# Binder mutations at the strand edge of a DUF4258 protein

A cysteine sits on an exposed β-strand of the target, a DUF4258 domain-containing protein from Paracoccaceae, with a helix on one side and a long loop on the other. An 81-residue minibinder lays its first strand alongside. All structures and effects described here come from comparing computed models, and none was measured.

Target sequence: MTRRPIITDHALVRYLERVVGIDVEAHRRAIEERTALAVEHGACAVVSEGWRYTITDCHVTTVMPRRRDLALPRMLPAEDEA

Starting binder: GEEEEEEEEEILELVEAVLRLFEENPDVDEFIFRRSDGDTVFVLIRRDGNILLVVYRANPGGDDDDPPGPHVFIQIPRPAQ

Computed backbone of the complex, before any changes:
């Protein structure tokens, strides 16, 4: 039987914080700032600077690259209708 | 009539809320909302000074990572200045 280590997310975050020296709380606050109003308004995701933040029940649960390329319509000039 | 005025007022309130949402989040380009039924997704997109609403049904077996299926584009009108 071959056993491989399983690294929990908590252990990984502590390793980055303590061994690598990353200020993880500053990054946590940056995520909070990007997502707070989206959470308040009940969004299920928000996209900022090419990154998608997924929200479930007021929890930011993952961050991923924006992968959806929507075929947006051509930008139209303002309508002349009154 | 009166029903059209109520719908128009509701639309204006929605537009103002969307504009305020993006104004208060200058670093955010898209907000994604999912109806509680789980099938309909609303995406508000800021691009090139415009705000677009994209509405689509979530794909069965897919999730938010997949390209959207059939969808509708609605350009949010900007208020007159």
């Amino acid at each position: 039987m071959t056993r491989r280590p399983i690294i929990t997310d908590h252990a990984l975050v502590r390793y980055l914080e303590r061994v690598v020296g990353i200020d993880v709380e500053a990054h946590r606050r940056a995520i909070e700032e990007r997502t707070a109003l989206a959470v308040e308004h009940g969004a299920c995701a928000v996209v900022s600077e090419g990154w998608r933040y997924t929200i479930t029940d007021c929890h930011v649960t993952t961050v991923m690259p924006r992968r959806r390329d929507l075929a947006l319509p051509r930008m139209l000039p303002a309508e002349d209708e009154a | 009539g009166e029903e059209e005025e109520e719908e128009e007022e509701e639309i204006l309130e929605l537009v103002e809320a969307v504009l305020r949402l993006f104004e208060e989040n200058p670093d955010v380009d898209e907000f994604i909302f999912r109806r509680s039924d789980g099938d309909t997704v609303f995406v508000l997109i800021r691009r090139d000074g415009n705000i677009l609403l994209v509405v689509y049904r979530a794909n069965p077996g897919g999730d938010d990572d997949d390209p959207p299926g059939p969808h509708v584009f609605i350009q949010i009108p900007r208020p007159a200045q």

Binder residues 29–32 pair with the target strand through backbone hydrogen bonds to C44, A45 and V47. The binder's first helix meets target L37 and H41, while its sheet faces the target loop around L70–M75. Mutations always refer to the binder, and each design is compared with the working design, the best one so far.

## The binder's sheet and the target's long loop

Design 1 combines D27→E, R34→H, D63→S and F73→A, and ranks worse. Binder E27 forms a backbone hydrogen bond with target E49, and H34 settles against target C44. The alanine keeps the phenylalanine's contact with target P73 and adds a backbone bond to target R74, but gives up L72. Binder I32 and R47 also lose contact with target V46 and L72, respectively. No single mutation can be blamed.

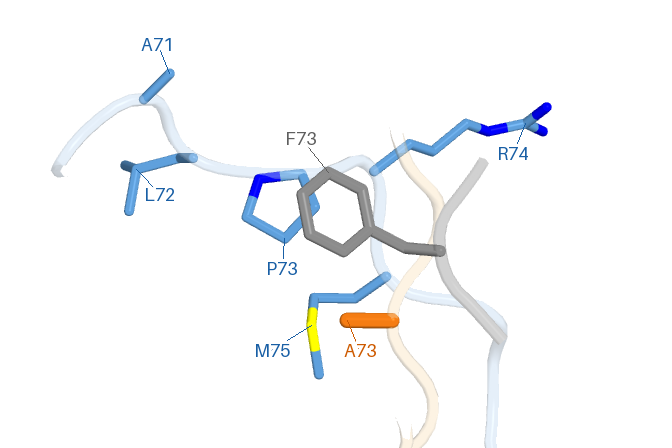
F73→A near target L72, P73 and R74, with the old side chain in gray, the new one in orange and target residues in blue. The close-ups each come from a single predicted structure, whose polar contacts are dashed; the discussion ignores those that don't recur across predictions.

V54→I, in design 2, is predicted to diminish binding. Both side chains touch target L70, but binder I32 loses target V46 and binder F33 loses target H41. The extra carbon may disturb the fit farther along the sheet.

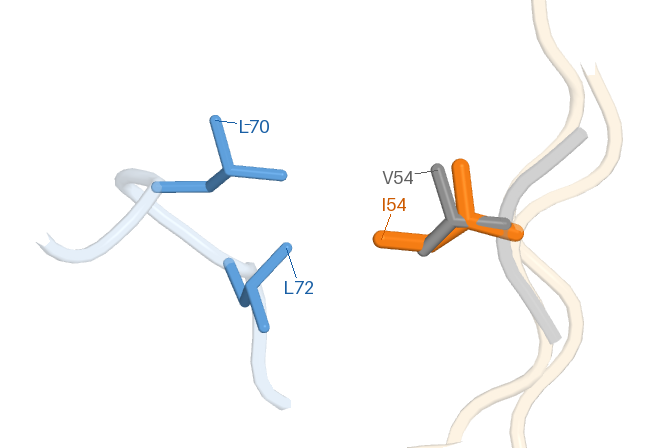
V54→I beside target L70 and L72.

Design 3 carries D63→E and ranks about level. Neither acid makes a lasting contact with the target from this loop, so the longer side chain has little to affect.

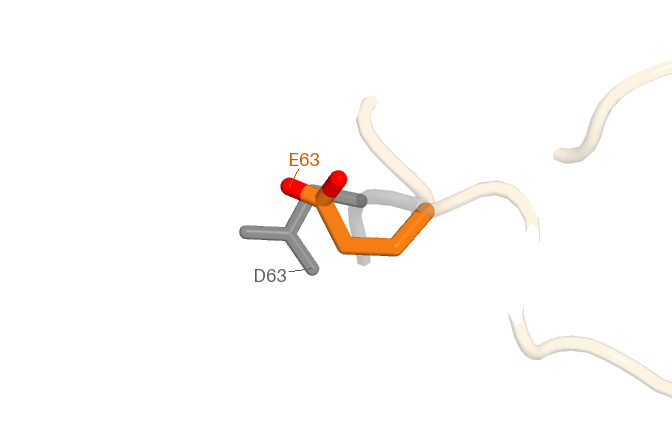
D63→E, with no target residue close enough to be drawn.

With V28→T, F33→D, L52→Y and P68→N, design 4 ranks far worse. The complex cannot be modelled with confidence, so only the old contacts are informative: V28 lay against target V46, F33 against target H41, G42 and A43, and L52 against target L72, while P68 grazed target L70. Making several nonpolar contacts more polar at once is a plausible cause.

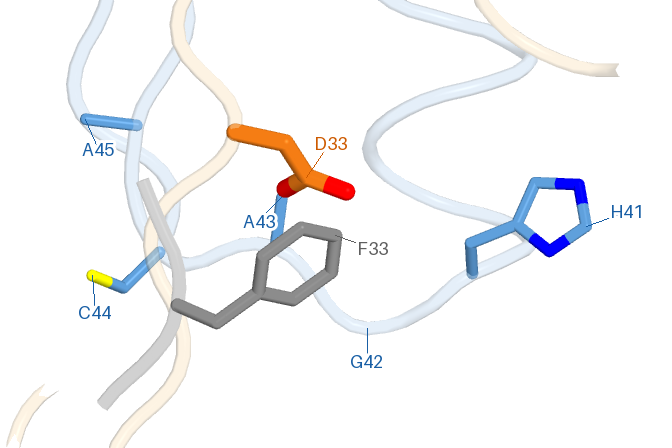
F33→D, laid onto the earlier design's pose, near target H41, G42, A43 and C44.

Design 5 introduces F73→L alone, and predicted binding is diminished. The leucine does not keep the ring's contacts with target L72 and P73, although neighbouring binder V72 picks up P73. Whether the lost contacts cause the decline is uncertain.

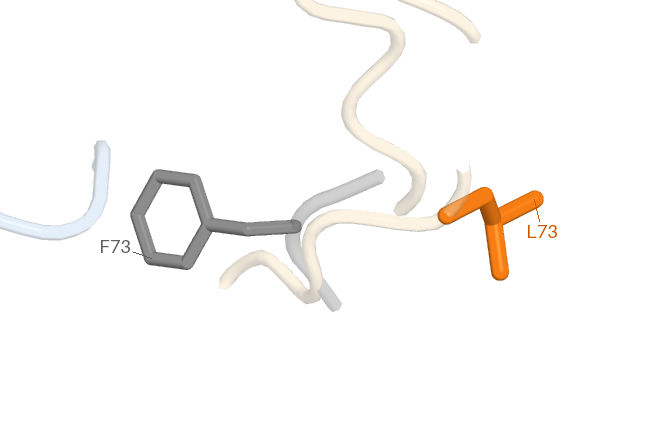
F73→L, with the old binder laid onto the new pose and no target residue close enough to be drawn.

I45→Y makes design 6 rank far worse. The isoleucine, on strand 2, only brushes target L70 and L72, and the variant yields no reliable binding geometry. A large ring may not fit here, either against the target or within the binder's own fold.

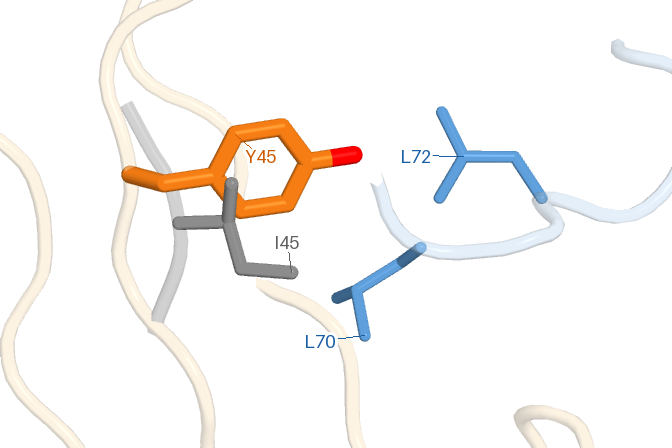
I45→Y near target L70 and L72.

## The paired strand and its surroundings

In design 7, I32→L is predicted to diminish binding. The backbone bonds to target C44 and A45 survive, but a side chain that touched C44, A45 and V46 now touches only A45. Binder R47 also loses target L72. Isoleucine branches next to the backbone, a shape that favors strands and probably fits this surface more closely.

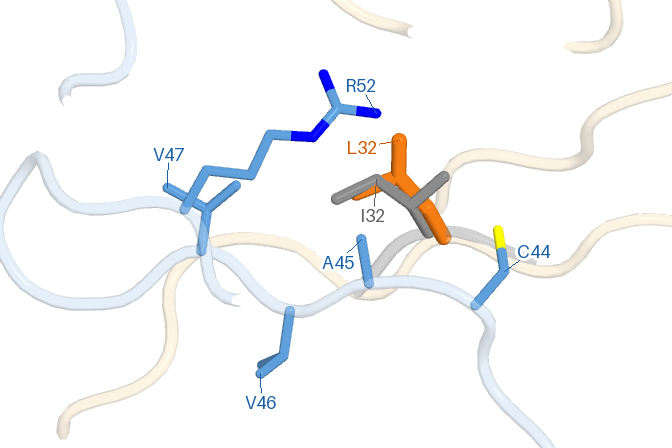
I32→L against target C44, A45 and V46.

Design 8 brings together F33→S, I45→V, R47→F and Y56→D, and ranks worse. The serine only skims target G42 and C44, where the ring covered H41 to A43. Binder F47 removes a positive charge near target R66 and meets target L72 and P73, while positions 45 and 56 make little or no contact. The binder moves, with L21 losing target H41 and F31 trading target V46 for A43. Loss of the ring at 33 may contribute, but its effect is not isolated.

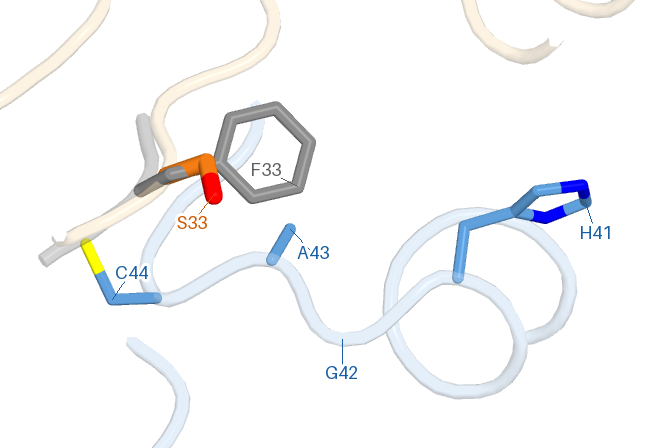
F33→S near target H41, G42, A43 and C44.

F73→G leaves the rank of design 9 essentially unchanged. Glycine keeps only a faint contact with target P73 and M75, while binder E30 lies more closely against target R66. The ring therefore appears dispensable, and the contacts do not explain why leucine fares worse than no side chain at all.

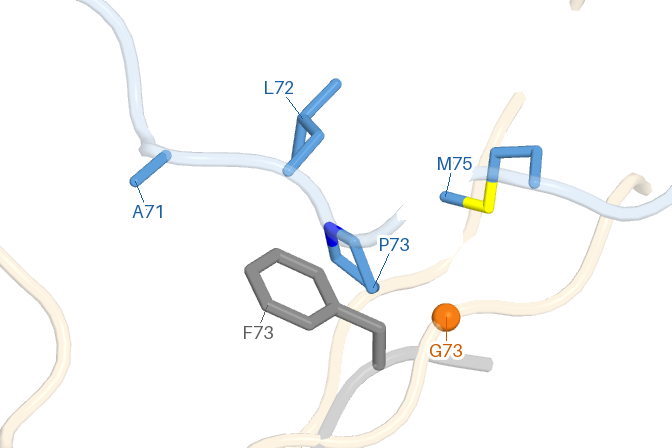
F73→G near target L72, P73 and M75.

## The target helix and the binder's outer strand

Design 10, with N25→R, ranks better. The arginine keeps the asparagine's contact with target L37 and adds a hydrogen bond to the backbone of target E33. Its length probably lets it lie along the leucine and still reach the helix backbone. Nearby, binder D27 gains hydrogen bonds with target S48 and E49, although D29 loses its bond to E49 and I32 loses target V46. This becomes the working design.

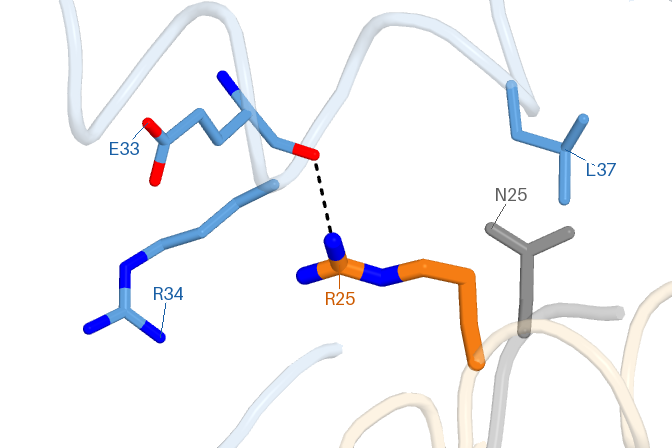
N25→R beside target E33, R34 and L37.

Design 11 adds E8→Q, E30→I, F73→M and P77→Y, and is predicted to diminish binding sharply. Isoleucine 30 keeps the backbone pairing with target V47, but loses the side-chain contact there and the salt bridge to target R66. M73 gives up target P73 and L76, and positions 8 and 77 stay clear of the target. The binder repositions, and R25 loses its bond to target E33. The missing salt bridge is a reasonable suspect among these changes.

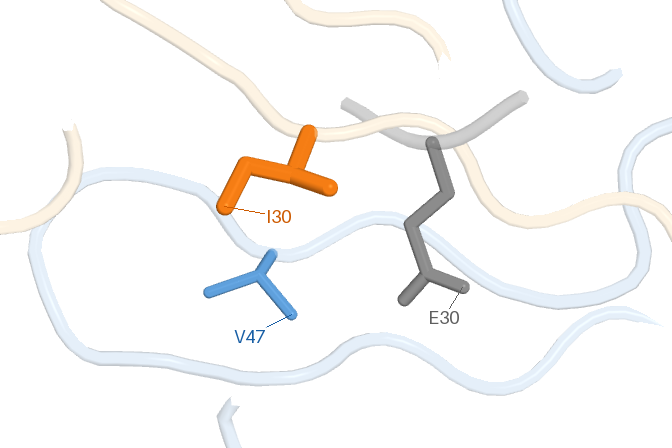
E30→I near target V47, with the old binder laid onto the new pose.

Q75→R, in design 12, has no appreciable effect on rank. The arginine rests against target A78, which the glutamine only grazed, while binder F73 loses target L76. This exchange at the edge of the site seems to offer no net gain.

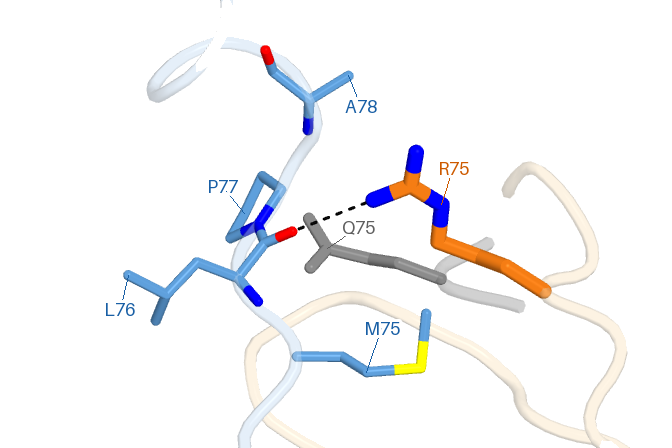
Q75→R near target L76, P77 and A78.

In design 13, P77→V is predicted to boost binding. Neither residue holds a contact with the target, and as the binder shifts, its Y56, D65 and F73 lose target L70, R67 and L76, respectively. The contacts do not account for the gain. Valine may help indirectly by regularizing strand 4, since it supplies the backbone NH that proline lacks. The mutation joins R25 in the working design.

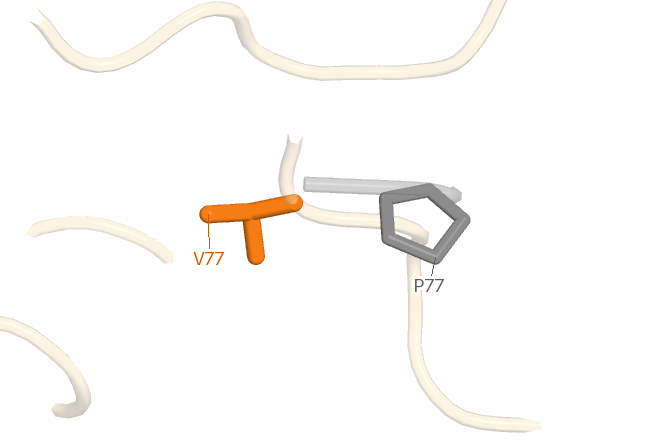
P77→V, with the old binder laid onto the new pose and no target residue close enough to be drawn.

Design 14 combines A17→I, V28→L, R47→E and I74→T, and ranks better. I17 reaches target H41, which alanine did not, and L28 keeps target V46 while extending to target R34. E47 makes no lasting contact, and T74 remains marginal. In the adjusted pose, binder Y56 and P67 engage target L70, while D27 loses its links to target E49 and one to S48. The larger nonpolar side chains plausibly fill space along the target helix, though neither is tested alone. All four mutations are carried forward.

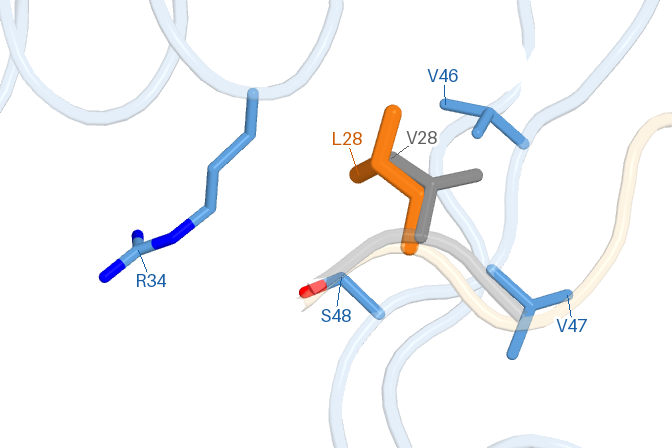
V28→L among target R34, V46, V47 and S48.

## The loops around the strand pairing

D27→I makes design 15 rank far worse. The aspartate sits in the loop leading into the paired strand, where a backbone hydrogen bond joins it to target S48. With isoleucine, no dependable complex emerges. A branched, nonpolar residue may suit neither the loop's shape nor its polar surroundings.

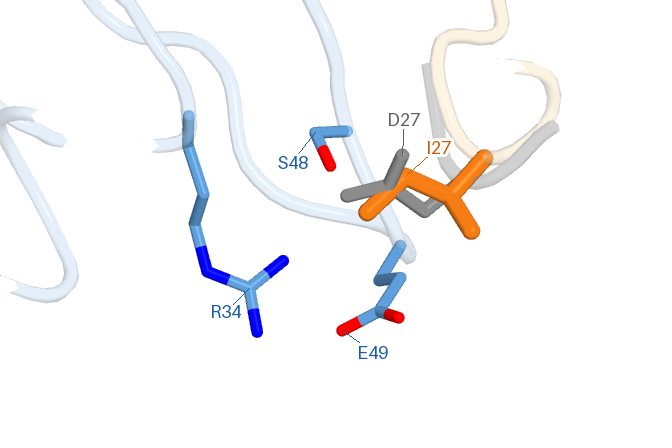
D27→I near target R34, S48 and E49.

Design 16 carries I45→V, with little change in predicted binding. The isoleucine has no persistent target contact at this stage, and valine only brushes target R66 and R68. Set beside the tyrosine result, this suggests that the position accepts compact aliphatic residues more readily than a bulky ring.

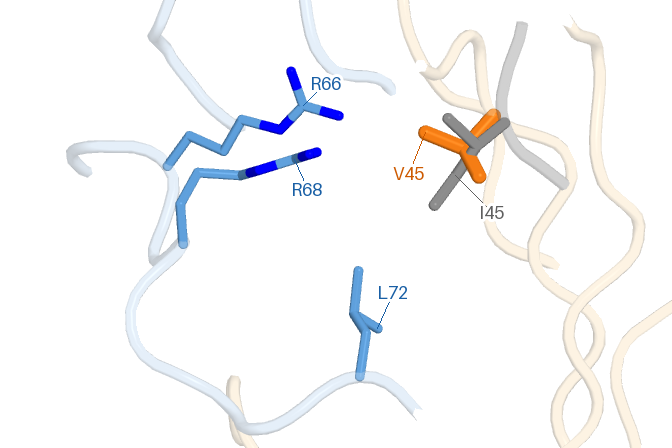
I45→V near target R66, R68 and L72.

Together, L12→F, L28→T, E30→Y and I32→S greatly diminish predicted binding in design 17. F12 stays away from the target, and T28 loses the leucine's hold on target R34 and V46. Y30 touches target V47 and L72 but cannot form the salt bridge to target R66, which passes to binder D29. S32 loses its side-chain contact with target C44. The binder shifts, bringing R25 near the like charge of target R34 and parting from target L70. The backbone bonds at 30 and 32 persist, suggesting that strand pairing needs suitable side chains as well.

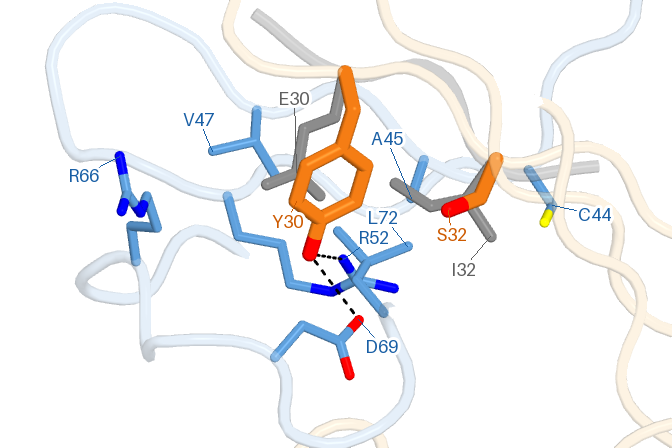
E30→Y and I32→S near target C44, A45, V47, R66 and L72.

R78→E, in design 18, ranks much the same. Neither residue engages the target. Elsewhere, binder D66 gains contacts with target R52 and R67 and binder T74 with target P73, while Y56 loses its bond to target L70, all without a net benefit.

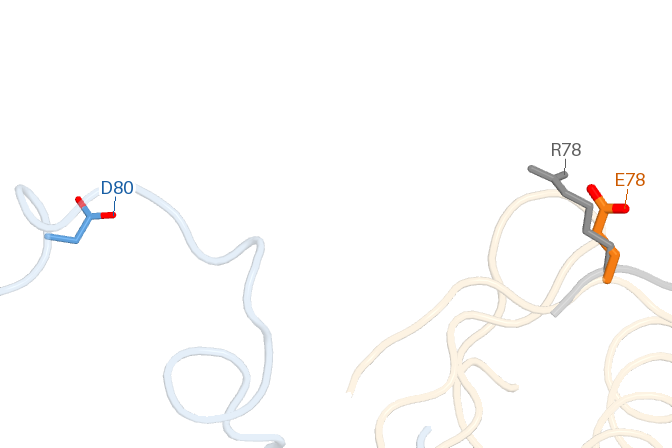
R78→E near target D80.

Design 19 combines V54→G, D66→E, P67→D and R78→K, and its rank is about unchanged. G54 gives up target L72, E66 gives up target L70, and K78 makes no contact. Binder D67 keeps L70 and forms a salt bridge with target R67, but also approaches the like charge of target D69. Gains and losses may cancel.

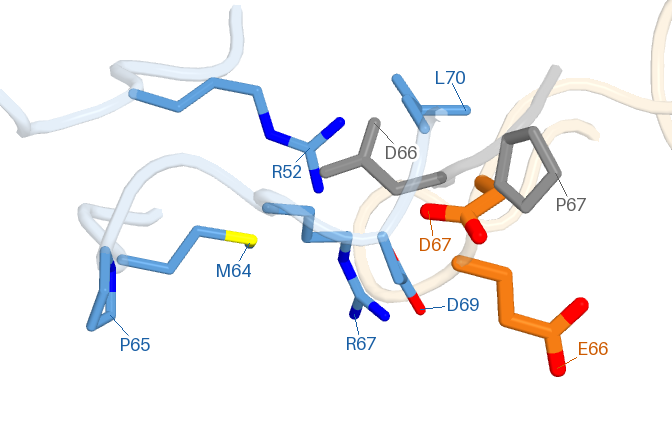
P67→D and D66→E near target R52, R67, D69 and L70.

## The interface as a whole

Design 14 is the best overall. It carries A17→I, N25→R, V28→L, R47→E, I74→T and P77→V, ranks far better than the starting binder and has a confidently predicted interface.

Final binder: GEEEEEEEEEILELVEIVLRLFEERPDLDEFIFRRSDGDTVFVLIREDGNILLVVYRANPGGDDDDPPGPHVFTQIVRPAQ

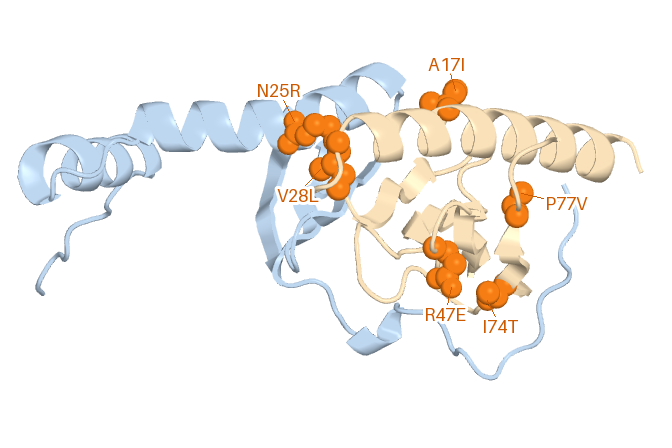
The final complex, with the target in pale blue, the binder in pale orange and side chains that differ from the start as orange spheres.

The predictions favor a binder strand that pairs with target C44–V47 and brings matching side chains: glutamate at 30 for target R66, phenylalanine at 31 for target A38 and V46, isoleucine at 32 for target C44 and A45, and phenylalanine at 33 for target G42 and A43. Of these, only position 32 is tested alone.

Along the target helix, they favor nonpolar bulk at binder positions 17, 21 and 28, covering target H41, L37 and R34, with arginine at 25 reaching the backbone of target E33. Aspartate is preferred to isoleucine at 27, and valine to proline at 77, away from the interface. Contacts with the target's long loop appear more interchangeable, and single charged substitutions at binder positions 63, 75 and 78 do little.

The models disfavor tyrosine at 45, isoleucine at 54, and leucine at 32 or 73. They also disfavor combinations that remove the acid at 30 or put small polar residues at 28, 32 or 33.